# Substitutions in a nanobody against a four helix bundle protein

A helical surface that mixes charged and nonpolar side chains poses an awkward problem for a binder. Covering the nonpolar parts is favorable, but it can also strip water from neighboring charges, and a side chain that attracts one charge may repel the next. The target here, a four helix bundle protein, presented such a surface to the three binding loops (CDR1 to CDR3) of a nanobody.

Target sequence: MAKNDLSDRLLDLSAEVIQIVGRLRKTAAGRHIGNQLIRSGTSAGANYEEACAAESRADFIHKLQIVLKEVRECNYWLRLVAKTKLLPNNDRCLIALIQESMELTNIMAKSIVTAKRS

Starting nanobody: QVQLVESGGGMVQPGGSLRLSCAASGFDFSAYRMSWVRRAPGKGPEWVSVIWAEYGNTSYADSVEGRFTISRDNAKNTLYLQMNSLKPEDTALYYCALVTLGKGGLRVRYWGQGTQVTVSS

Backbone model:
């Protein structure tokens, strides 16, 4: 059992982002987008770990909002990679990361709404 | 502990229909992408269909598109596969699968035991 399934999903996202960044075209744009991808993709998971350790509902919601921001940004950079062809549009890993980051965006948004109503 | 329990398999004549169900427990079903995967005799696993957690997006293998419909009921933690116009080549063990991101793309994290579908005259 993953004690926290979302923790594991965000860790996997981080790991696959790091791998895909290594495959971007070695240009100024590739380096810039790669740096943004690593920061946003890894920061989402790190902030989720902080949310899991939150000491109040308000702190939890605040931390989840940071996670949402980071995973949404990660999705943006991944879509930009596809649009600028820093990787082929049919790259299986790129497609999977775009889909997973979008799904995690929606999950975080829903989790925040749920936490605010409790 | 994650459990995926398939049901609804059986024997059917070509052109017939079956509806498979998968009862899910031990995780937040509504948060996960789910899939049907099948294994024909002597063959490796084949992706049949995927349904995403939000917005209800679906995807199908070319061999089943137009004949099969994947759906989910998040209130009942149940995944479905409606199979119409069945052909002998659809004969396989059908698995309910929880799908996550892994090395090389999406991968099955958990499998059910499978339910047998046999299409023959």
């Amino acid at each position: 059992m993953a004690k926290n399934d979302l923790s594991d999903r965000l860790l996997d996202l981080s790991a696959e982002v790091i791998q895909i960044v290594g495959r971007l075209r070695k240009t100024a744009a590739g380096r810039h987008i790669g740096n943004q991808l690593i920061r946003s993709g890894t920061s989402a998971g790190a902030n989720y770990e902080e949310a899991c350790a939150a000491e109040s509902r308000a702190d939890f919601i605040h931390k989840l909002q940071i996670v949402l921001k980071e995973v949404r940004e990660c999705n943006y950079w991944l879509r930009l990679v596809a649009k600028t062809k820093l990787l082929p549009n049919n790259d299986r890993c790129l497609i999977a990361l775009i889909q997973e980051s979008m799904e995690l965006t929606n999950i975080m948004a829903k989790s925040i709404v749920t936490a605010k109503r409790s | 502990q994650v459990q995926l329990v398939e049901s609804g398999g059986g024997m059917v004549q070509p052109g017939g229909s079956l509806r498979l169900s998968c009862a899910a427990s031990g995780f937040d079903f509504s948060a996960y992408r789910m899939s049907w995967v099948r294994r024909a005799p002597g063959k490796g696993p084949e992706w049949v269909s995927v349904i995403w957690a939000e917005y209800g997006n679906t995807s199908y293998a070319d061999s089943v598109e137009g004949r099969f419909t994947i759906s989910r009921d998040n209130a009942k933690n149940t995944l479905y596969l409606q199979m119409n116009s069945l052909k002998p080549e659809d004969t396989a063990l059908y698995y309910c699968a929880l799908v996550t991101l892994g090395k090389g793309g999406l991968r099955v994290r958990y499998w059910g035991q499978g339910t047998q579908v046999t299409v023959s005259s």

All structures and binding effects were computed rather than measured, and they may be mistaken. Numbering is sequential along each chain and follows no antibody scheme. Each variant was made from, and compared with, the best design up to that point, called the working design.

## E54V

The binder's E54, in CDR2, lay against target N106 and formed a salt bridge with target K110. When E54V was evaluated for its effect on binding, the prediction was favorable, and the substitution was kept.

Valine gave up the salt bridge but touched both N106 and I107 of the target. Exposed ion pairs often contribute little because water competes for them, so a compact nonpolar contact may have been worth more.

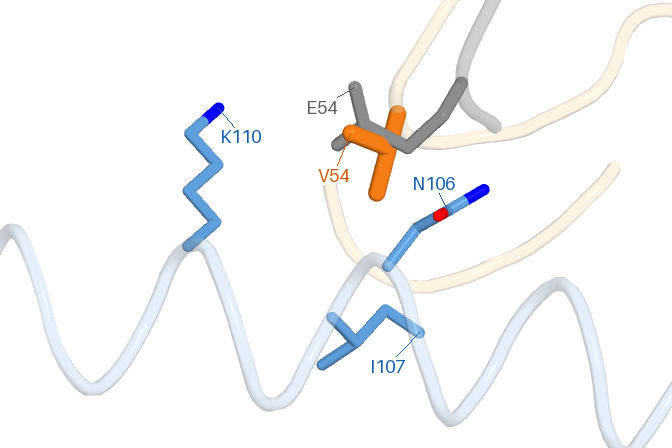
E54V, with the old side chain in gray, the new one in orange, and target N106, I107 and K110 in blue. Only one of the repeated predictions is pictured each time, with dashes for its possible hydrogen bonds; a bond that most other predictions lack is treated as absent in the text.

## R33A

R33, in the binder's CDR1, formed salt bridges with target E100 and E103 but also sat near the positive target R9. The R33A variant was predicted to perform better than the working design and replaced it.

Alanine made no steady contact, and its neighbors adjusted. Binder Y32 regained a hydrogen bond to target D5, while target E103 gained packing from binder W52 and a hydrogen bond from the binder's V54 backbone. Binder A53, V54 and Y55 each lost some packing. Relief of charge repulsion, or of crowding around E103, could explain the gain.

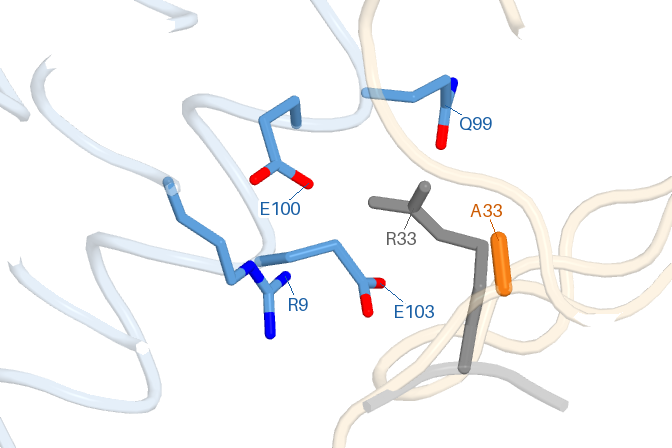
R33A beside target R9, Q99, E100 and E103.

## A31D

In the working design, A31 of CDR1 made only a backbone hydrogen bond to target R9. After A31D, the binder was expected to hold the target more tightly, and the substitution was carried forward.

Aspartate preserved that bond, rested against target I107 and formed a salt bridge with target K110. It probably helped by supplying an acidic partner for the lysine, which had lost one with E54V.

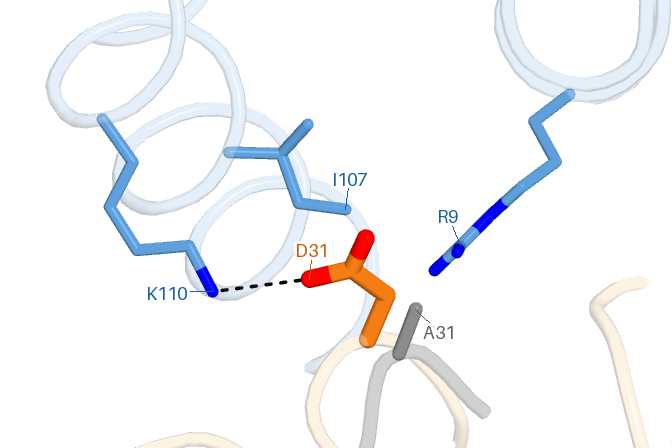
A31D beside target R9, I107 and K110.

## Y110N

The binder's Y110, in CDR3, leaned on target M1. The predicted effect of Y110N on binding was neutral, so tyrosine stayed.

Asparagine had no lasting contact with the target, while binder L101 picked up one with target D12. The ring's contact with the end of the target chain seemed dispensable.

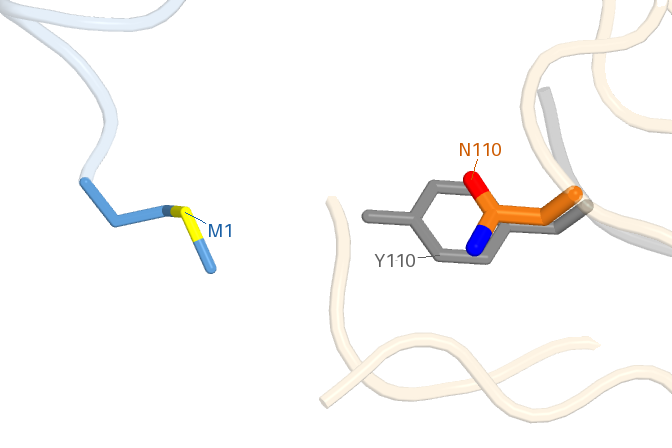
Y110N beside target M1.

## W52F

W52, in the binder's CDR2, packed against target Q99 and E103. W52F was assessed for binding, and the computed verdict was strongly unfavorable. Tryptophan was retained.

Phenylalanine still reached target Q99 but no longer E103. The backbone bond from binder V54 to target E103 disappeared, as did the contact of binder L101 with target L97. New contacts from binder S30 to target K110 and binder A53 to target E103 did not compensate. The smaller ring probably covered too little of the helix.

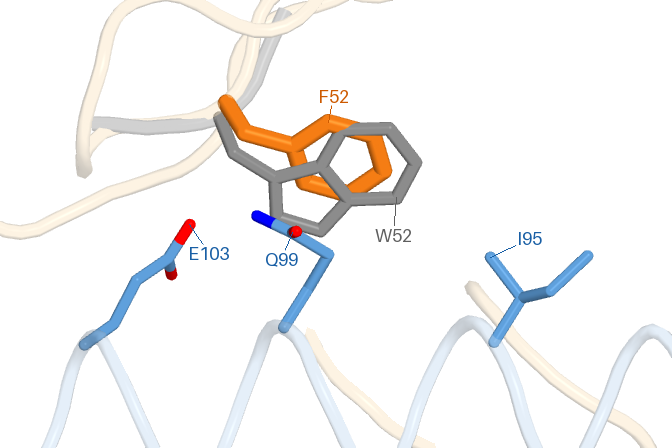
W52F beside target I95, Q99 and E103.

## W52Y

Tyrosine next replaced the same binder tryptophan over target Q99 and E103. In the model, the W52Y variant performed worse than the working design and was set aside.

Tyrosine touched both target residues, although binder V54 again lost its backbone bond to target E103. The hydroxyl's extra reach may explain why it cost less than phenylalanine, but touching the same residues apparently did not reproduce the fit of tryptophan's broad ring.

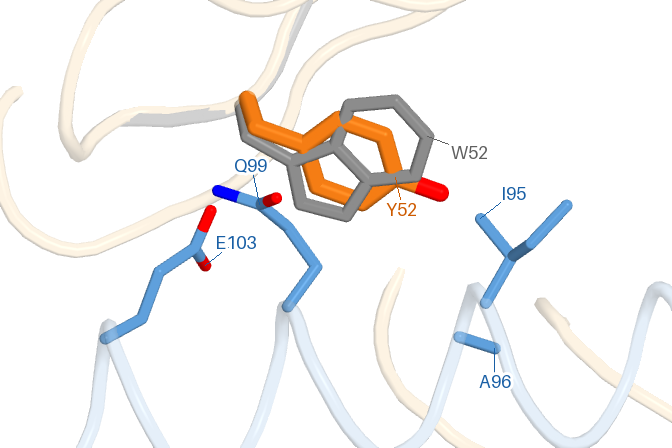
W52Y beside target I95, A96, Q99 and E103.

## W52Q

W52Q exchanged the binder's ring on target Q99 and E103 for a flexible amide. Afterward, the binder was predicted to hold on far more loosely, and the variant was dropped.

The pose shifted. Glutamine hydrogen-bonded to the backbone of target I95 and lay against target I95 and I98. Binder A33, W47 and V50 found new contacts, while binder F27 left target M1 and binder D31 left target R9 and I107. Together, the replacements for W52 suggested that its large, rigid ring helped seat the nanobody.

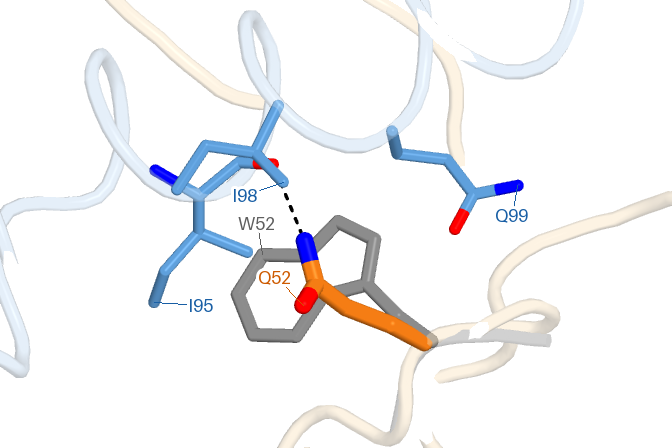
W52Q beside target I95, I98 and Q99, with the old binder laid onto the new pose.

## V54K

The binder's V54 nestled against target M102, E103 and N106, with its backbone bonded to E103. The computed effect of V54K on binding was severely unfavorable, so valine remained.

No reliable pose emerged, leaving no contacts to interpret. Since valine also outperformed glutamate, this CDR2 position may suit a short nonpolar side chain better than a long one of either charge.

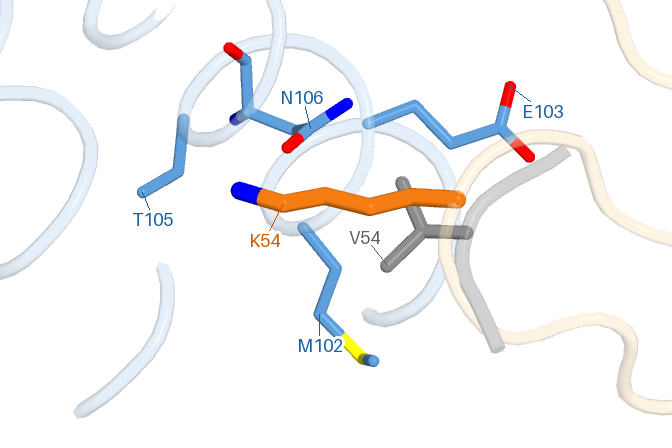
V54K laid onto the earlier design's pose, beside target M102, E103, T105 and N106.

## F27V

F27, in the binder's CDR1, rested on target M1. F27V was evaluated for binding, and the prediction was neutral, leaving the working design unchanged.

Valine lost that contact. Binder S30 gained a hydrogen bond to target K110, and target E103 gained packing from binder A53 while losing its bond to the binder's V54 backbone. Because that bond vanished here at no net cost, its loss alone probably did not explain the W52 results.

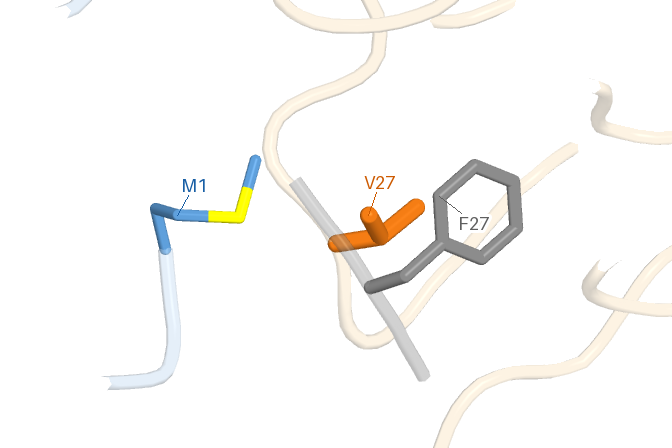
F27V beside target M1.

## G102E

The binder's G102, in CDR3, only grazed target E16. The G102E variant was predicted to perform far worse than the working design and was discarded.

It could not be placed on the target with confidence, so the cause remained uncertain. Glutamate may have been repelled by target E16, or the loop may have needed a backbone shape that only glycine adopts easily.

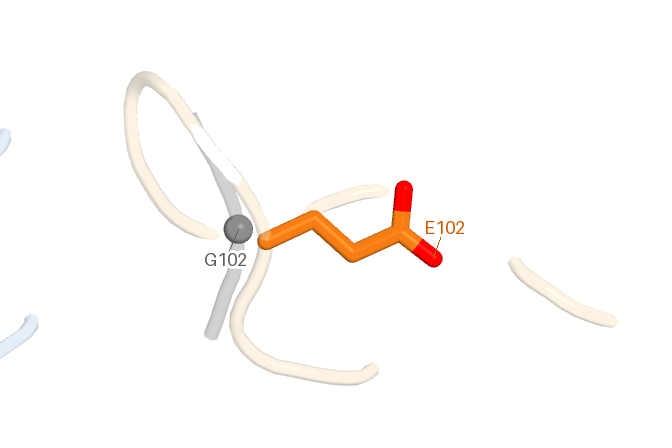
G102E, with no target residue close enough to be drawn.

## G105T

G105, also in the binder's CDR3, lightly brushed target R92, C93 and A96. After G105T, the modelled grip was looser, and glycine was kept.

Threonine made only glancing contact with target E16, R92 and A96. Binder L101 reached target D12, but binder V54 left target M102, and binder R109 lost its salt bridge to target D5. These scattered changes suggested that the branched side chain disturbed how the loop sat.

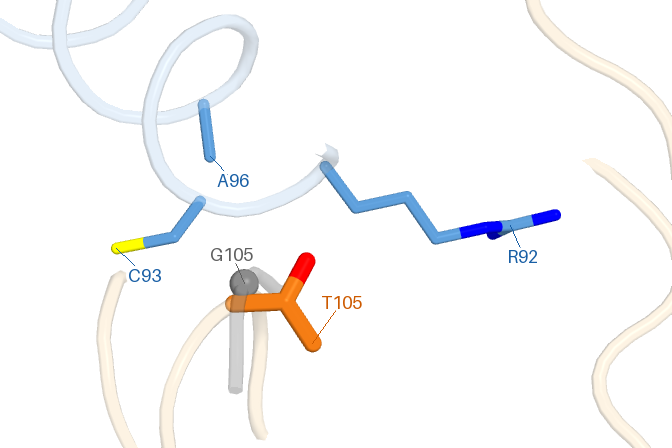
G105T beside target R92, C93 and A96.

## L98I

The binder's L98, at the base of CDR3, scarcely reached target M1. The predicted effect of L98I on binding was favorable, and this variant became the working design.

Isoleucine packed against that methionine. It has the same size as leucine but branches nearer the backbone, so the gain most likely came from a closer match of shape.

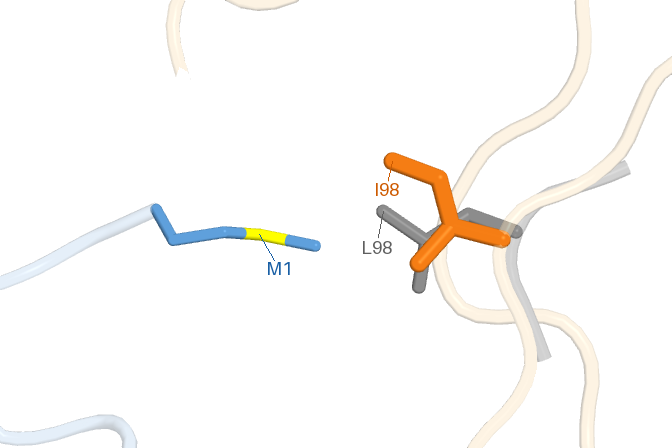
L98I beside target M1.

## L101H

L101, in the binder's CDR3, sat between helices among target L13, E16, A96, L97 and E100. When L101H was assessed for binding, the computed call was strongly unfavorable, and leucine stayed.

The variant gave no trustworthy pose. A flat, polar imidazole was plausibly a poor substitute for leucine in a groove lined partly by nonpolar side chains.

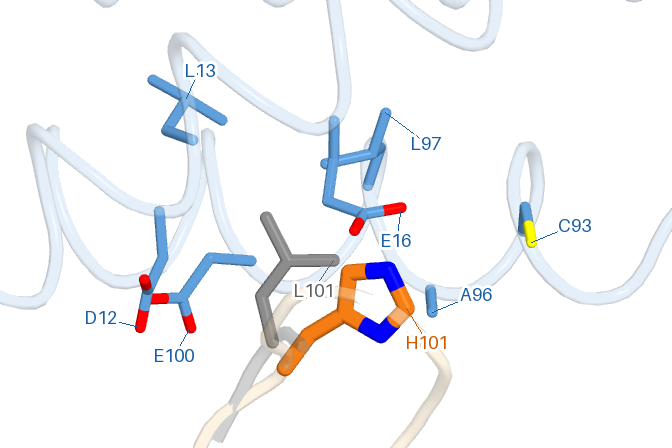
L101H beside target D12, L13, E16, C93, A96, L97 and E100.

## S30P

By this stage, the binder's S30 in CDR1 was hydrogen-bonded to target K110. The S30P variant fared worse than the working design in the prediction and was not adopted.

Proline made no stable contact, and target A96 lost binder L106 while gaining binder W52. Either the missing hydroxyl or proline's restriction of the backbone could have been responsible.

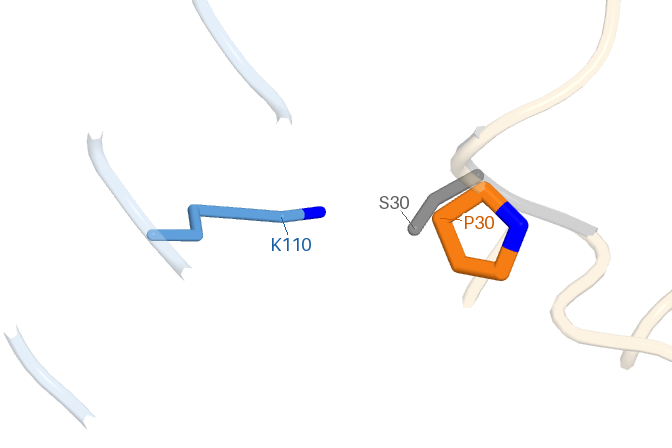
S30P beside target K110.

## R109K

The binder's R109, in CDR3, lay against target M1 and formed a salt bridge with target D5. After R109K, the binder was expected to hold on about as tightly as before, so arginine remained.

Lysine reproduced both interactions. Binder L101 traded target E16 for D12, and binder T100 left target R9. Positive charge on a long side chain seemed sufficient here, although no uncharged residue was tested.

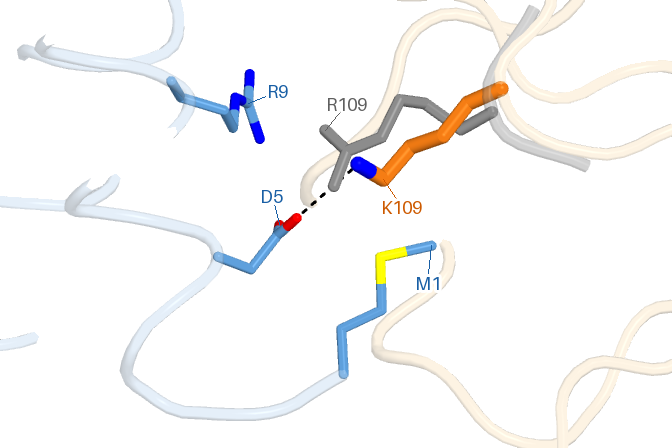
R109K beside target M1, D5 and R9.

## Y55R

Y55, in the binder's CDR2, touched target M102. The computed effect of Y55R on binding was negligible, and tyrosine was retained.

Arginine touched the same methionine. Its hydrocarbon stem may have stood in for the ring while its charge stayed in water.

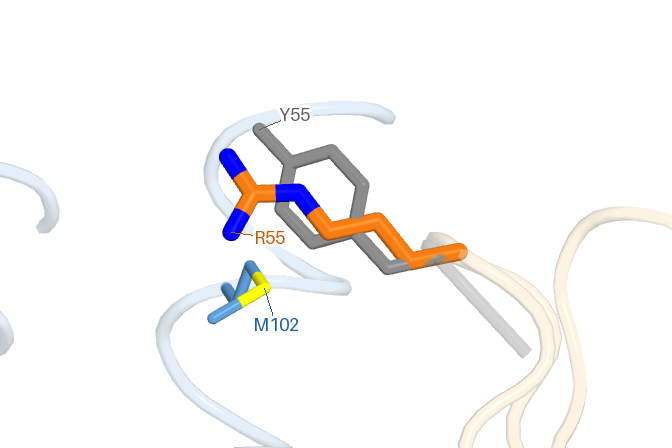
Y55R beside target M102.

## D31G

The binder's D31 combined a backbone bond to target R9, packing against target I107 and a salt bridge with target K110. D31G was evaluated for binding, and the prediction was unfavorable, so aspartate was kept.

Glycine preserved only the backbone bond. Added flexibility may have hurt, but alanine had also ranked below aspartate, which pointed to a contribution from the acidic side chain itself.

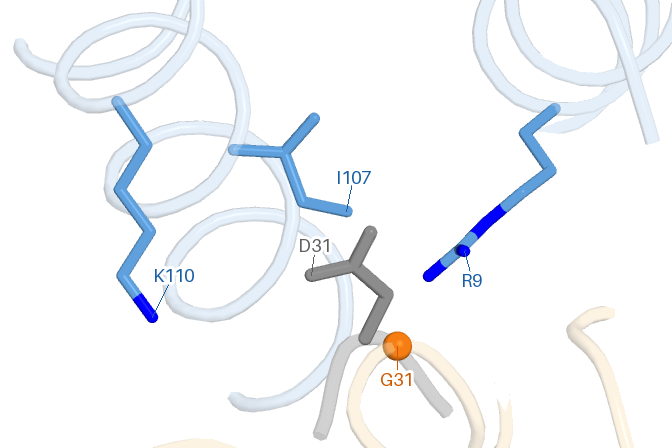
D31G beside target R9, I107 and K110.

## K103Y

The binder's K103, in CDR3, made only marginal contact with target E16. The K103Y variant was predicted to perform worse than the working design and was left behind.

The new residue formed a backbone hydrogen bond to target E16, so the contacts did not explain the decline. Lysine may have offered a longer-range attraction to that acid.

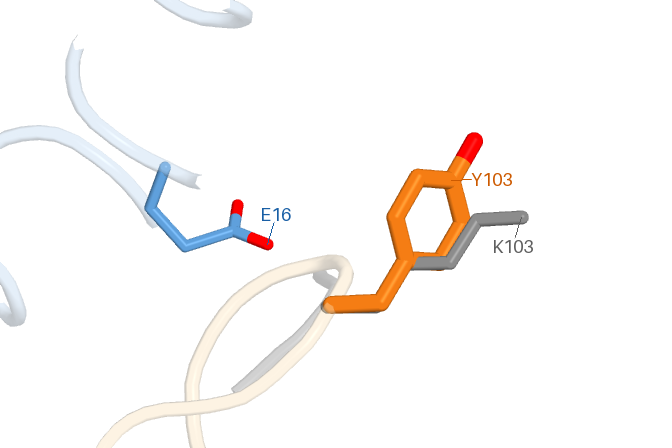
K103Y beside target E16.

## The final design and the target's preferences

The best design overall carried E54V, R33A, A31D and L98I. It was predicted to bind far better than the starting nanobody, and its interface was modelled with confidence.

Final nanobody: QVQLVESGGGMVQPGGSLRLSCAASGFDFSDYAMSWVRRAPGKGPEWVSVIWAVYGNTSYADSVEGRFTISRDNAKNTLYLQMNSLKPEDTALYYCAIVTLGKGGLRVRYWGQGTQVTVSS

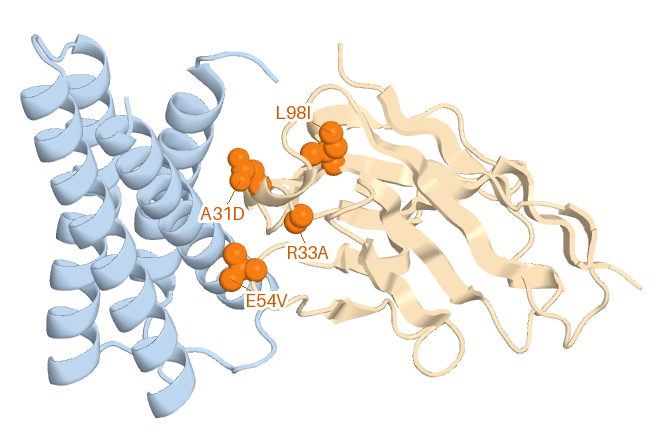
The whole final complex, with the target in pale blue, the binder in pale orange and the side chains that differ from the start as orange spheres.

The predictions favored an interface carried by well-fitted nonpolar side chains on the binder: tryptophan at 52 across target I95, Q99 and E103, compact valine at 54 against target M102, E103 and N106, and leucine at 101 between the helices. Isoleucine at binder position 98 added packing against target M1.

Around these, the favored design paired binder D31 and S30 with target K110, and a positive residue at binder position 109 with target D5. Binder Y32, N57 and R107 bonded to target D5, Q99 and D12, respectively, but were never varied. Binder positions 27, 55 and 110 tolerated the replacements tried.

The predictions argued against smaller residues at binder position 52, long charged ones at 54, histidine at 101, proline at 30 and tyrosine at 103, and they favored leaving binder G102 and G105 alone. They also preferred alanine to arginine at binder position 33, near target R9, suggesting that a salt bridge on this surface should be judged together with the charges and packing around it.